The target is a heavy metal transporter from an unclassified Methylibium: MRTPLILATAGLLFMASAQAVTTTKITVNGMVCAFCAQGIEKKLSALPQTRAVYVDLGEKIVAVEAREGQTIDVDKVRAEIKDAGYDVVKVEAIEQSVESLRAAAAKAKKK

The starting binder is an antibody Fv: VH: QVQLQESGPGLVKPSETLSLTCTVSGFSISDYYLHWVRQAPGKGLEWLGVIFYSGSTSYNTPFTSRLTISVDTSKNQFSLKLSSVTAADTAVYYCARDYYFRLDHWGQGTLVTVSS VL: EIVLTQSPDFQSVTPKEKVTITCRASQSVDRFLHWYQQKPDQSPKLLIKHASTLESGIPSRFSGSGSGTDFTLTINSLEAEDAATYYCQQTYTKSFTFGQGTKLEIK

Co-folded model of the target and the binder:
């Protein structure tokens, strides 16, 4: 069955030149402090492999998207989160961009 | 080697503006948040405020009308201006580097005396 | 504003003894409480971060405990060089605060 949905998706038009998005999504535990999210974002954004960072401590999420062709140093990210006063609960590699995560979180908070 | 050094006049007249500069070395000022803390003679530590590399600031509430913290990234310096000073502003003034809102490196401190 | 109240204000102790200093917050600061040491005529020095984590290079005789509103700094087997004023600091809110200090003297 040739589904027109697969051929009609804009994703197929970009597959020849696209690199897989590599985001490290980290579930954290700890209370929200006034400036903790900003501090984590600053330090993780400074890592050479980082393209984008999303921090939402209320939702217990830290996500770091790698630059094209780069791999996030998970041990360094883990250390920075612990140094900020948070426990690392789970680490996942996902193909969702930080921009997509931020957008999804914004929609979830409006409902 | 991380270093911070306060500089400025040691004597300021009442009602005038106290102005200090912190010169840093061993790190880029754009990679850290920077704080001012003071200590009146024989008293405890009092946090004054922080400046982010973006130029935005957060000040301790009693100082919001009198305090200005600014940064000059080209000189690797940041500064404090405290207007309308009184004898109560006599203190040792410290600049300090932030690491996750803990002050991991401090300058040596400079005494500023407010006296007519 | 969060007020941090330390106890005692002053303590004179013999070397090798155990010293306990407390810090009480007027409302919860979770684990976002830190301890500093200030020796006479010196700048403050970070000892303990996030209530209980020892800063790199700090002797293991220092330890911290607590969360929420009640925190403790402990010095096991006090050394002569530990004569200093100790401060707690909270960074949970946008207006950081320090405790009033605890001065230790060694006899």
């Amino acid at each position: 069955m040739r589904t027109p949905l697969i051929l009609a998706t804009a994703g197929l038009l970009f597959m020849a030149s696209a690199q897989a998005v590599t985001t490290t999504k980290i579930t954290v535990n700890g209370m929200v402090c006034a400036f903790c999210a900003q501090g984590i974002e600053k330090k993780l954004s400074a890592l050479p492999q980082t393209r984008a960072v999303y921090v939402d401590l209320g939702e217990k999420i830290v996500a770091v998207e790698a630059r094209e062709g780069q791999t996030i140093d998970v041990d360094k990210v883990r250390a920075e989160i612990k140094d900020a006063g948070y426990d690392v609960v789970k680490v996942e590699a996902i193909e969702q961009s930080v921009e997509s995560l931020r957008a999804a979180a914004a929609k979830a908070k409006k409902k | 080697q991380v270093q911070l050094q306060e500089s400025g006049p040691g004597l300021v007249k009442p009602s005038e503006t106290l102005s200090l500069t912190c010169t840093v070395s061993g790190f880029s000022i754009s990679d850290y948040y920077l704080h001012w803390v003071r200590q009146a003679p024989g008293k405890g530590l009092e946090w004054l405020g922080v400046i982010f590399y973006s130029g935005s600031t957060s000040y301790n509430t009693p100082f919001t009308s009198r305090l200005t913290i600014s940064v000059d990234t080209s000189k690797n310096q940041f500064s404090l201006k405290l207007s309308s000073v009184t004898a109560a502003d006599t203190a040792v003034y410290y600049c300090a580097r932030d690491y996750y809102f803990r002050l991991d490196h401090w300058g040596q401190g400079t005494l500023v005396t407010v006296s007519s | 504003e969060i007020v941090l109240t330390q106890s005692p204000d002053f303590q004179s102790v013999t070397p090798k003894e155990k010293v306990t200093i407390t810090c009480r917050a007027s409302q919860s600061v979770d684990r976002f409480l830190h301890w500093y040491q200030q020796k006479p005529d010196q700048s403050p020095k970070l000892l303990i971060k996030h209530a209980s984590t020892l800063e790199s290079g700090i002797p293991s005789r220092f330890s911290g405990s607590g969360s929420g509103t009640d925190f403790t700094l402990t010095i096991n087997s006090l050394e002569a060089e530990d004569a200093a004023t100790y401060y707690c600091q909270q960074t949970y809110t946008k207006s950081f605060t320090f405790g009033q200090g605890t001065k230790l003297e060694i006899k």

The site spans a target loop carrying Met31, Cys33, Ala34 and Phe35, the following helix with Lys42 and Lys43, and a second stretch from Glu80 to Asp87. Antibody residues are marked heavy-chain or light-chain and numbered sequentially along each chain. All structures and binding effects here are computed rather than measured. Each round mutates the running best, which is replaced only by an improvement.

## Round 1: heavy-chain F52L

Problem: Heavy-chain Phe52 rests against target Phe35. What does F52L do?

Solution: It is predicted to boost binding and becomes the running best. Leucine keeps the contact, and heavy-chain Tyr33 now touches Phe35 and hydrogen-bonds to its backbone, although heavy-chain Tyr99 and Tyr100 each lose a hydrogen bond. The smaller side chain may let Phe35 settle in better.

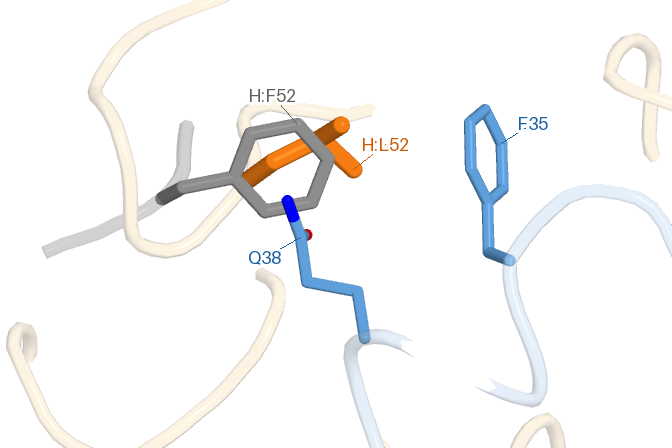
Heavy-chain F52L, with the old side chain gray, the new one orange, and target Phe35 and Gln38 blue. These views use one predicted model apiece and draw its polar contacts as dashes; only those that persist from model to model count as bonds in the text.

## Round 2: heavy-chain Y100K, light-chain H50L

Problem: Heavy-chain Tyr100 contacts target Ile40, Lys43, Asp83 and Ala84 and hydrogen-bonds to Glu80. Light-chain His50 touches target Ala84 and Gly85. What follows from Y100K with H50L?

Solution: The pair is expected to hurt badly and is dropped. No reliable pose emerges. Lysine could plausibly complement the nearby acids, but probably cannot replace the ring's broad packing. This round alone cannot assign blame.

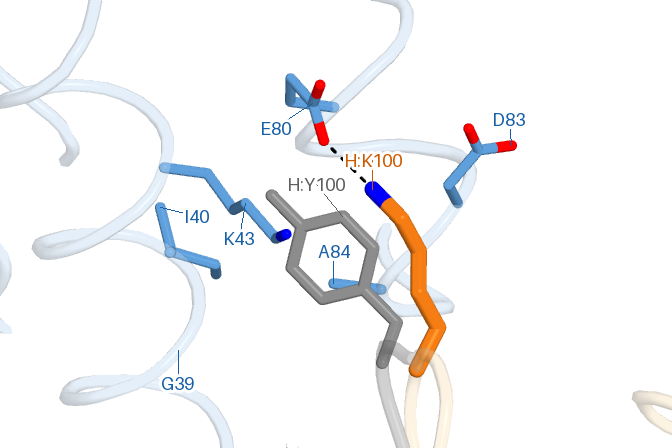
Heavy-chain Y100K with target Ile40, Lys43, Glu80 and Asp83.

## Round 3: light-chain D30M

Problem: Light-chain Asp30 lies against target Met31. How does the hydrophobic substitution D30M fare?

Solution: It is predicted to diminish binding sharply, so aspartate stays. The complex cannot be modelled with confidence, but the result suggests that a hydrophobic neighbor need not call for a hydrophobic partner.

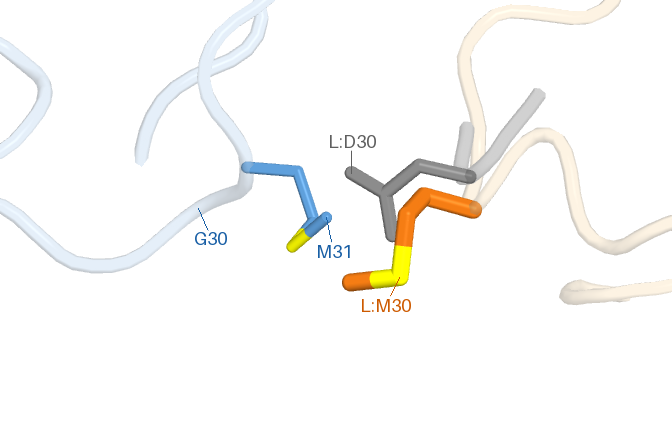
Light-chain D30M beside target Gly30 and Met31.

## Round 4: heavy-chain Y33R

Problem: Heavy-chain Tyr33 touches target Phe35 and hydrogen-bonds to its backbone and to target Gln38. What happens with Y33R?

Solution: Arginine is expected to hurt greatly and is not kept. Its placement is uncertain, though a flexible, charged chain may be a poor substitute for a ring beside Phe35.

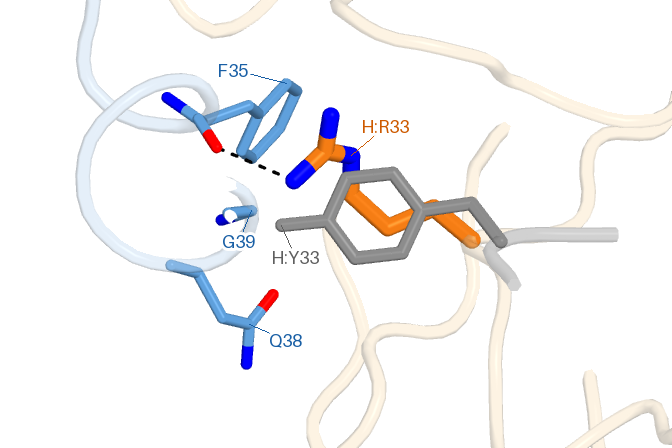
Heavy-chain Y33R with target Phe35, Gln38 and Gly39.

## Round 5: light-chain D30N

Problem: D30N keeps the shape of light-chain Asp30, against target Met31, while removing its charge. What is the effect?

Solution: This too is predicted to diminish binding steeply and is discarded, with no trustworthy pose to inspect. Since asparagine and methionine both lack the negative charge, that charge may matter, although the Met31 contact does not explain why.

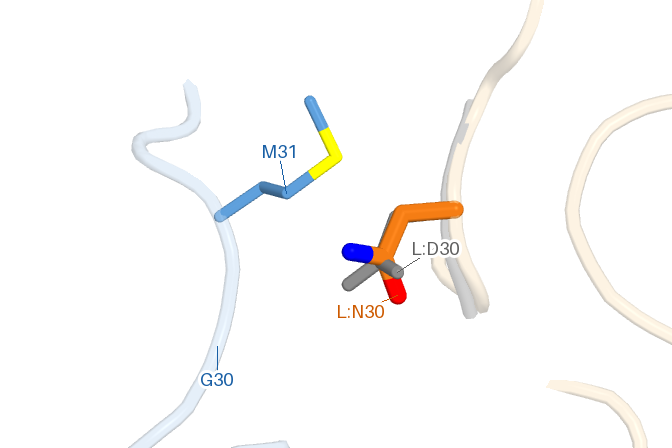
Light-chain D30N beside target Gly30 and Met31.

## Round 6: heavy-chain Y53S

Problem: Heavy-chain Tyr53 lies across target Gln38 and Lys42. What does Y53S bring?

Solution: Serine is expected to hurt severely, and tyrosine stays. The binding geometry is unresolved, but serine is probably too short to cover these long helix side chains.

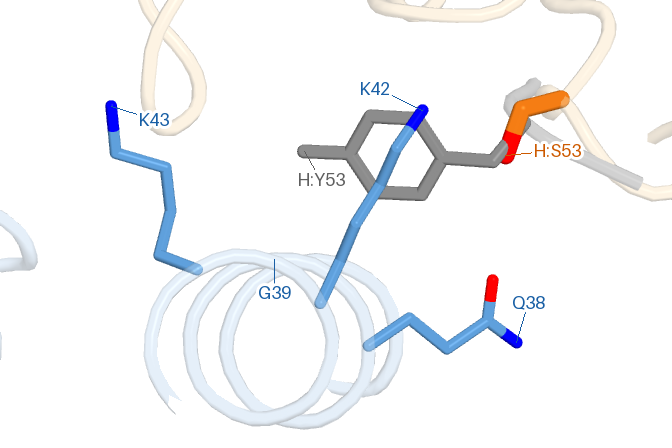
Heavy-chain Y53S with target Gln38, Gly39, Lys42 and Lys43.

## Round 7: heavy-chain L52I and S54A

Problem: Heavy-chain Leu52 contacts target Phe35, and heavy-chain Ser54 grazes target Gln38. How do L52I and S54A fare together?

Solution: Predicted binding is essentially unchanged, so the running best stands. Isoleucine still meets Phe35, while alanine makes no lasting contact. Heavy-chain Val50 also reaches Phe35, and heavy-chain Asp31 trades a hydrogen bond to target Lys43 for a salt bridge to Lys42. Either branched hydrophobic residue seems acceptable at position 52.

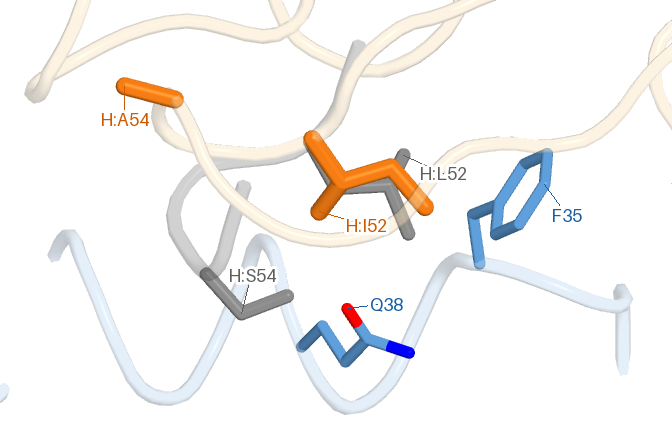
Heavy-chain L52I and S54A with target Phe35 and Gln38.

## Round 8: heavy-chain L52Y, light-chain D30S

Problem: Heavy-chain Leu52 meets target Phe35, and light-chain Asp30 meets target Met31. What comes of L52Y with D30S?

Solution: Together they are predicted to diminish binding greatly, and neither is kept. No dependable pose results. Tyrosine may crowd Phe35, but rounds 3 and 5 suggest that losing the aspartate could be enough.

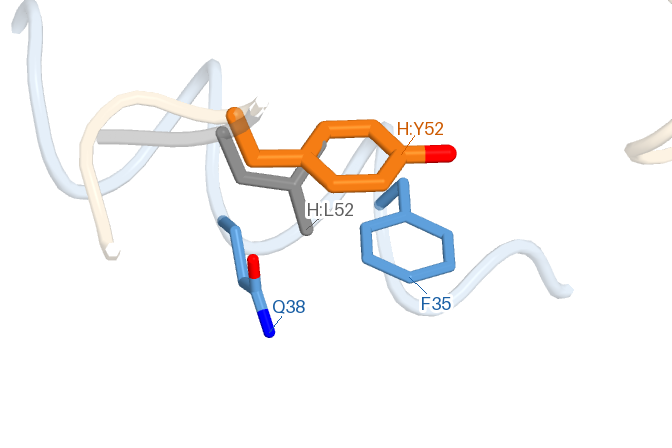
Heavy-chain L52Y with target Phe35 and Gln38.

## Round 9: light-chain Y92F

Problem: Light-chain Tyr92 covers target Met31, Val32 and Cys33 and hydrogen-bonds to the backbones of Val32 and Ala34. What happens when Y92F removes its hydroxyl?

Solution: The mutation is expected to help and joins the running best. The Val32 hydrogen bond goes, but the ring contacts and the backbone bond to Ala34 remain, and heavy-chain Tyr99 regains a hydrogen bond to target Asp83. Perhaps the hydroxyl's bond does not repay the cost of shedding water.

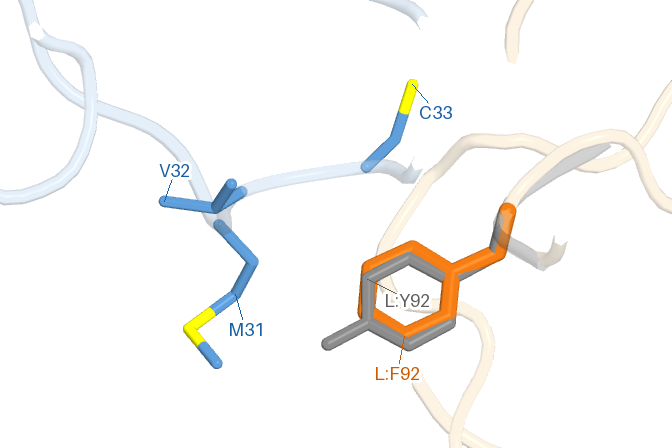
Light-chain Y92F with target Met31, Val32 and Cys33.

## Round 10: heavy-chain F101N

Problem: Heavy-chain Phe101 sits against target Phe35 and Cys36. What does the smaller, polar side chain of F101N do?

Solution: It is predicted to boost binding strongly and is carried forward. Asparagine only brushes target Cys33, Phe35 and Cys36. Heavy-chain Tyr100 regains target Gly39, while light-chain Phe92 loses target Val32 and heavy-chain Tyr99 loses its bond to target Asp83. These contacts do not explain so large a gain; relief of crowding is one possibility.

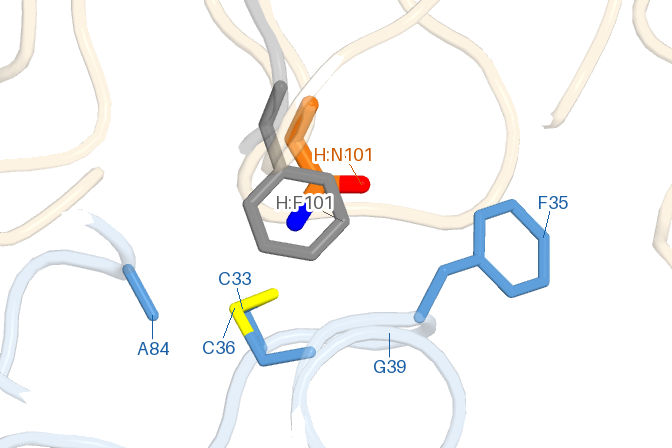
Heavy-chain F101N with target Cys33, Phe35 and Cys36.

## Round 11: heavy-chain Y33N and L52Y

Problem: Heavy-chain Tyr33 and Leu52 both touch target Phe35, and Tyr33 hydrogen-bonds to its backbone. What if Y33N and L52Y are combined?

Solution: The combination is expected to hurt heavily and is set aside, with no convincing pose. Each mutation echoes an earlier setback, so either the lost ring or the added bulk could be responsible.

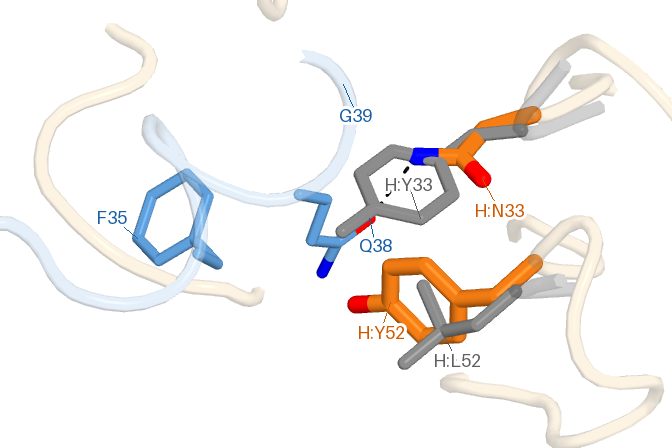
Heavy-chain Y33N and L52Y with target Phe35, Gln38 and Gly39.

## Round 12: heavy-chain Y99H, light-chain F96Y

Problem: Heavy-chain Tyr99 leans on target Lys43, and light-chain Phe96 on target Phe35. What do Y99H and F96Y produce?

Solution: The pair is predicted to boost binding, and both enter the running best. Both contacts persist, and histidine adds a hydrogen bond to target Asp83. Heavy-chain Tyr33 also bonds to the backbone of target Gly39, and light-chain Phe92 recovers target Val32. The added hydrogen bonds may contribute, but neither mutation can be credited alone.

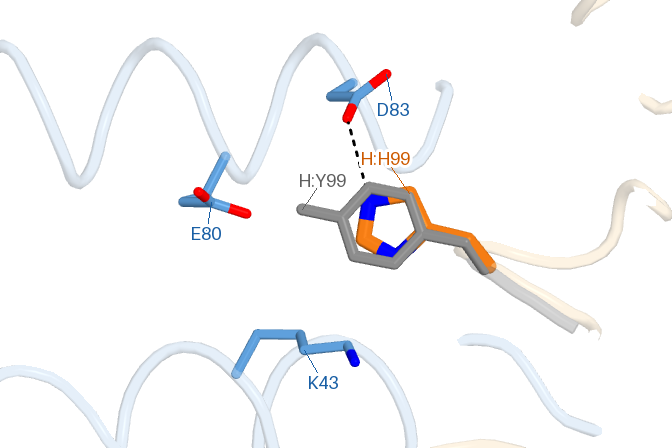
Heavy-chain Y99H with target Lys43, Glu80 and Asp83.

## Round 13: heavy-chain Y53S

Problem: Heavy-chain Tyr53 now covers target Gln38, Gly39 and Lys42. How does Y53S fare in this background?

Solution: Again it is expected to hurt, though less severely, and it is dropped. Serine scarcely reaches Lys42, and heavy-chain His99 loses contact with target Lys43. This supports the idea that the helix needs a large side chain here.

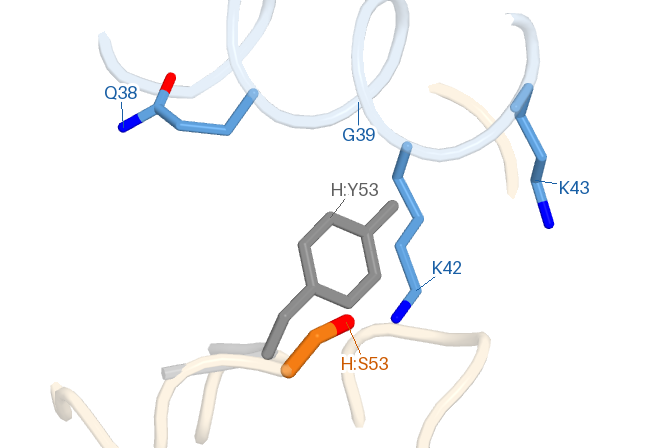
Heavy-chain Y53S beside target Gln38, Gly39, Lys42 and Lys43.

## Round 14: heavy-chain S58G

Problem: Heavy-chain Ser58 touches target Phe35. What does S58G change?

Solution: Glycine is predicted to diminish binding, so serine remains. Steady contact with Phe35 disappears, as does the bond from heavy-chain Tyr33 to target Gly39. Even this small side chain may help enclose Phe35, and glycine may also loosen the backbone.

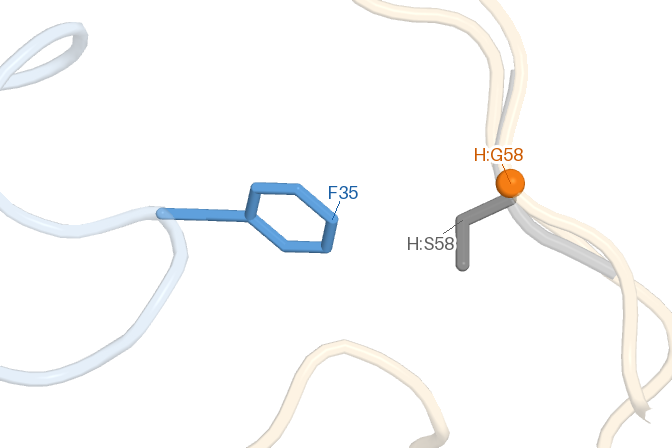
Heavy-chain S58G with target Phe35.

## Round 15: light-chain F92A

Problem: Light-chain Phe92 covers target Met31, Val32 and Cys33, and its backbone bonds to that of target Ala34. What follows from F92A?

Solution: Expected binding barely moves, and the running best keeps phenylalanine. Alanine loses the ring contacts but retains the backbone bond, while light-chain Phe32 picks up Met31. The ring appears dispensable, perhaps because that neighbor compensates.

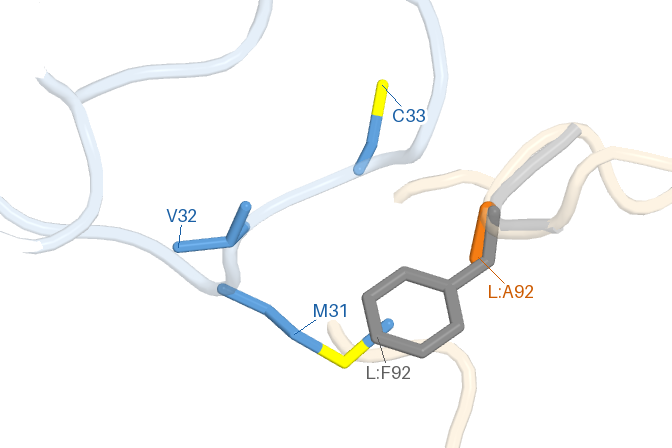
Light-chain F92A with target Met31, Val32 and Cys33.

## Round 16: light-chain H50L

Problem: Light-chain His50 touches target Ala84 and Gly85 and hydrogen-bonds to the backbone of Asp83. What does H50L do alone?

Solution: Binding is predicted to stay about level, so histidine is retained. Leucine touches only Gly85, and heavy-chain Tyr33 and light-chain Asp30 each lose a hydrogen bond to the target backbone. This tolerance points to heavy-chain Y100K as the likelier cause of the loss in round 2, although the background differs.

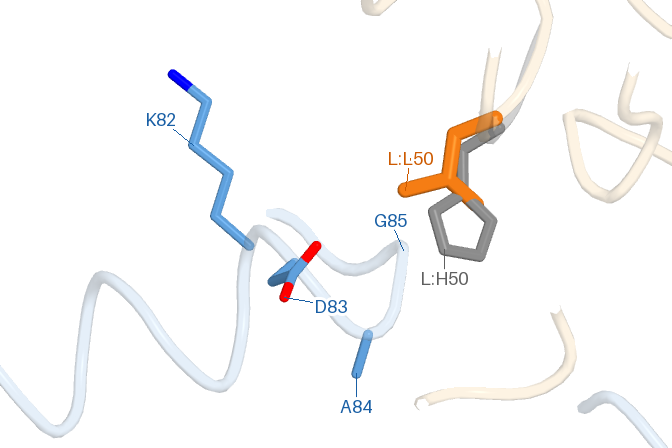
Light-chain H50L with target Lys82, Asp83, Ala84 and Gly85.

## What this target wants

The overall best carries heavy-chain F52L, Y99H and F101N with light-chain Y92F and F96Y, and is predicted to bind far better than the start: VH: QVQLQESGPGLVKPSETLSLTCTVSGFSISDYYLHWVRQAPGKGLEWLGVILYSGSTSYNTPFTSRLTISVDTSKNQFSLKLSSVTAADTAVYYCARDHYNRLDHWGQGTLVTVSS VL: EIVLTQSPDFQSVTPKEKVTITCRASQSVDRFLHWYQQKPDQSPKLLIKHASTLESGIPSRFSGSGSGTDFTLTINSLEAEDAATYYCQQTFTKSYTFGQGTKLEIK

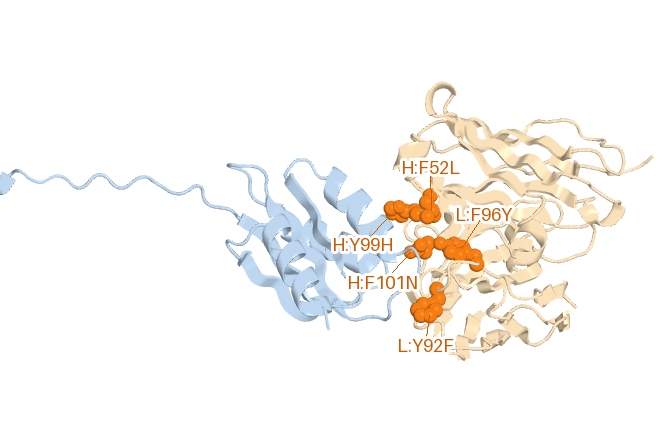
The final complex, with the target pale blue, the binder pale orange and the mutated side chains as orange spheres.

Around target Phe35, the predictions favor a close fit without excess bulk: tyrosine at heavy-chain 33, leucine or isoleucine at 52, serine over glycine at 58, and especially asparagine over phenylalanine at 101. Along the target's helices, they favor tyrosine at heavy-chain 53 and probably at 100. Heavy-chain His99, beside target Asp83, and light-chain Tyr96, beside target Phe35, are favored as a pair.

Near target Met31, the predictions favor aspartate at light-chain 30. Light-chain 92 bonds through its backbone and accepts phenylalanine or alanine, while light-chain 50, by target Gly85, tolerates leucine. The changes to avoid are neutralizing light-chain Asp30, stripping heavy-chain Ser58 to glycine, and trading the rings of heavy-chain Tyr33, Tyr53 or probably Tyr100 for small or positively charged side chains. Tyrosine at heavy-chain 52 is also suspect, though never tested alone.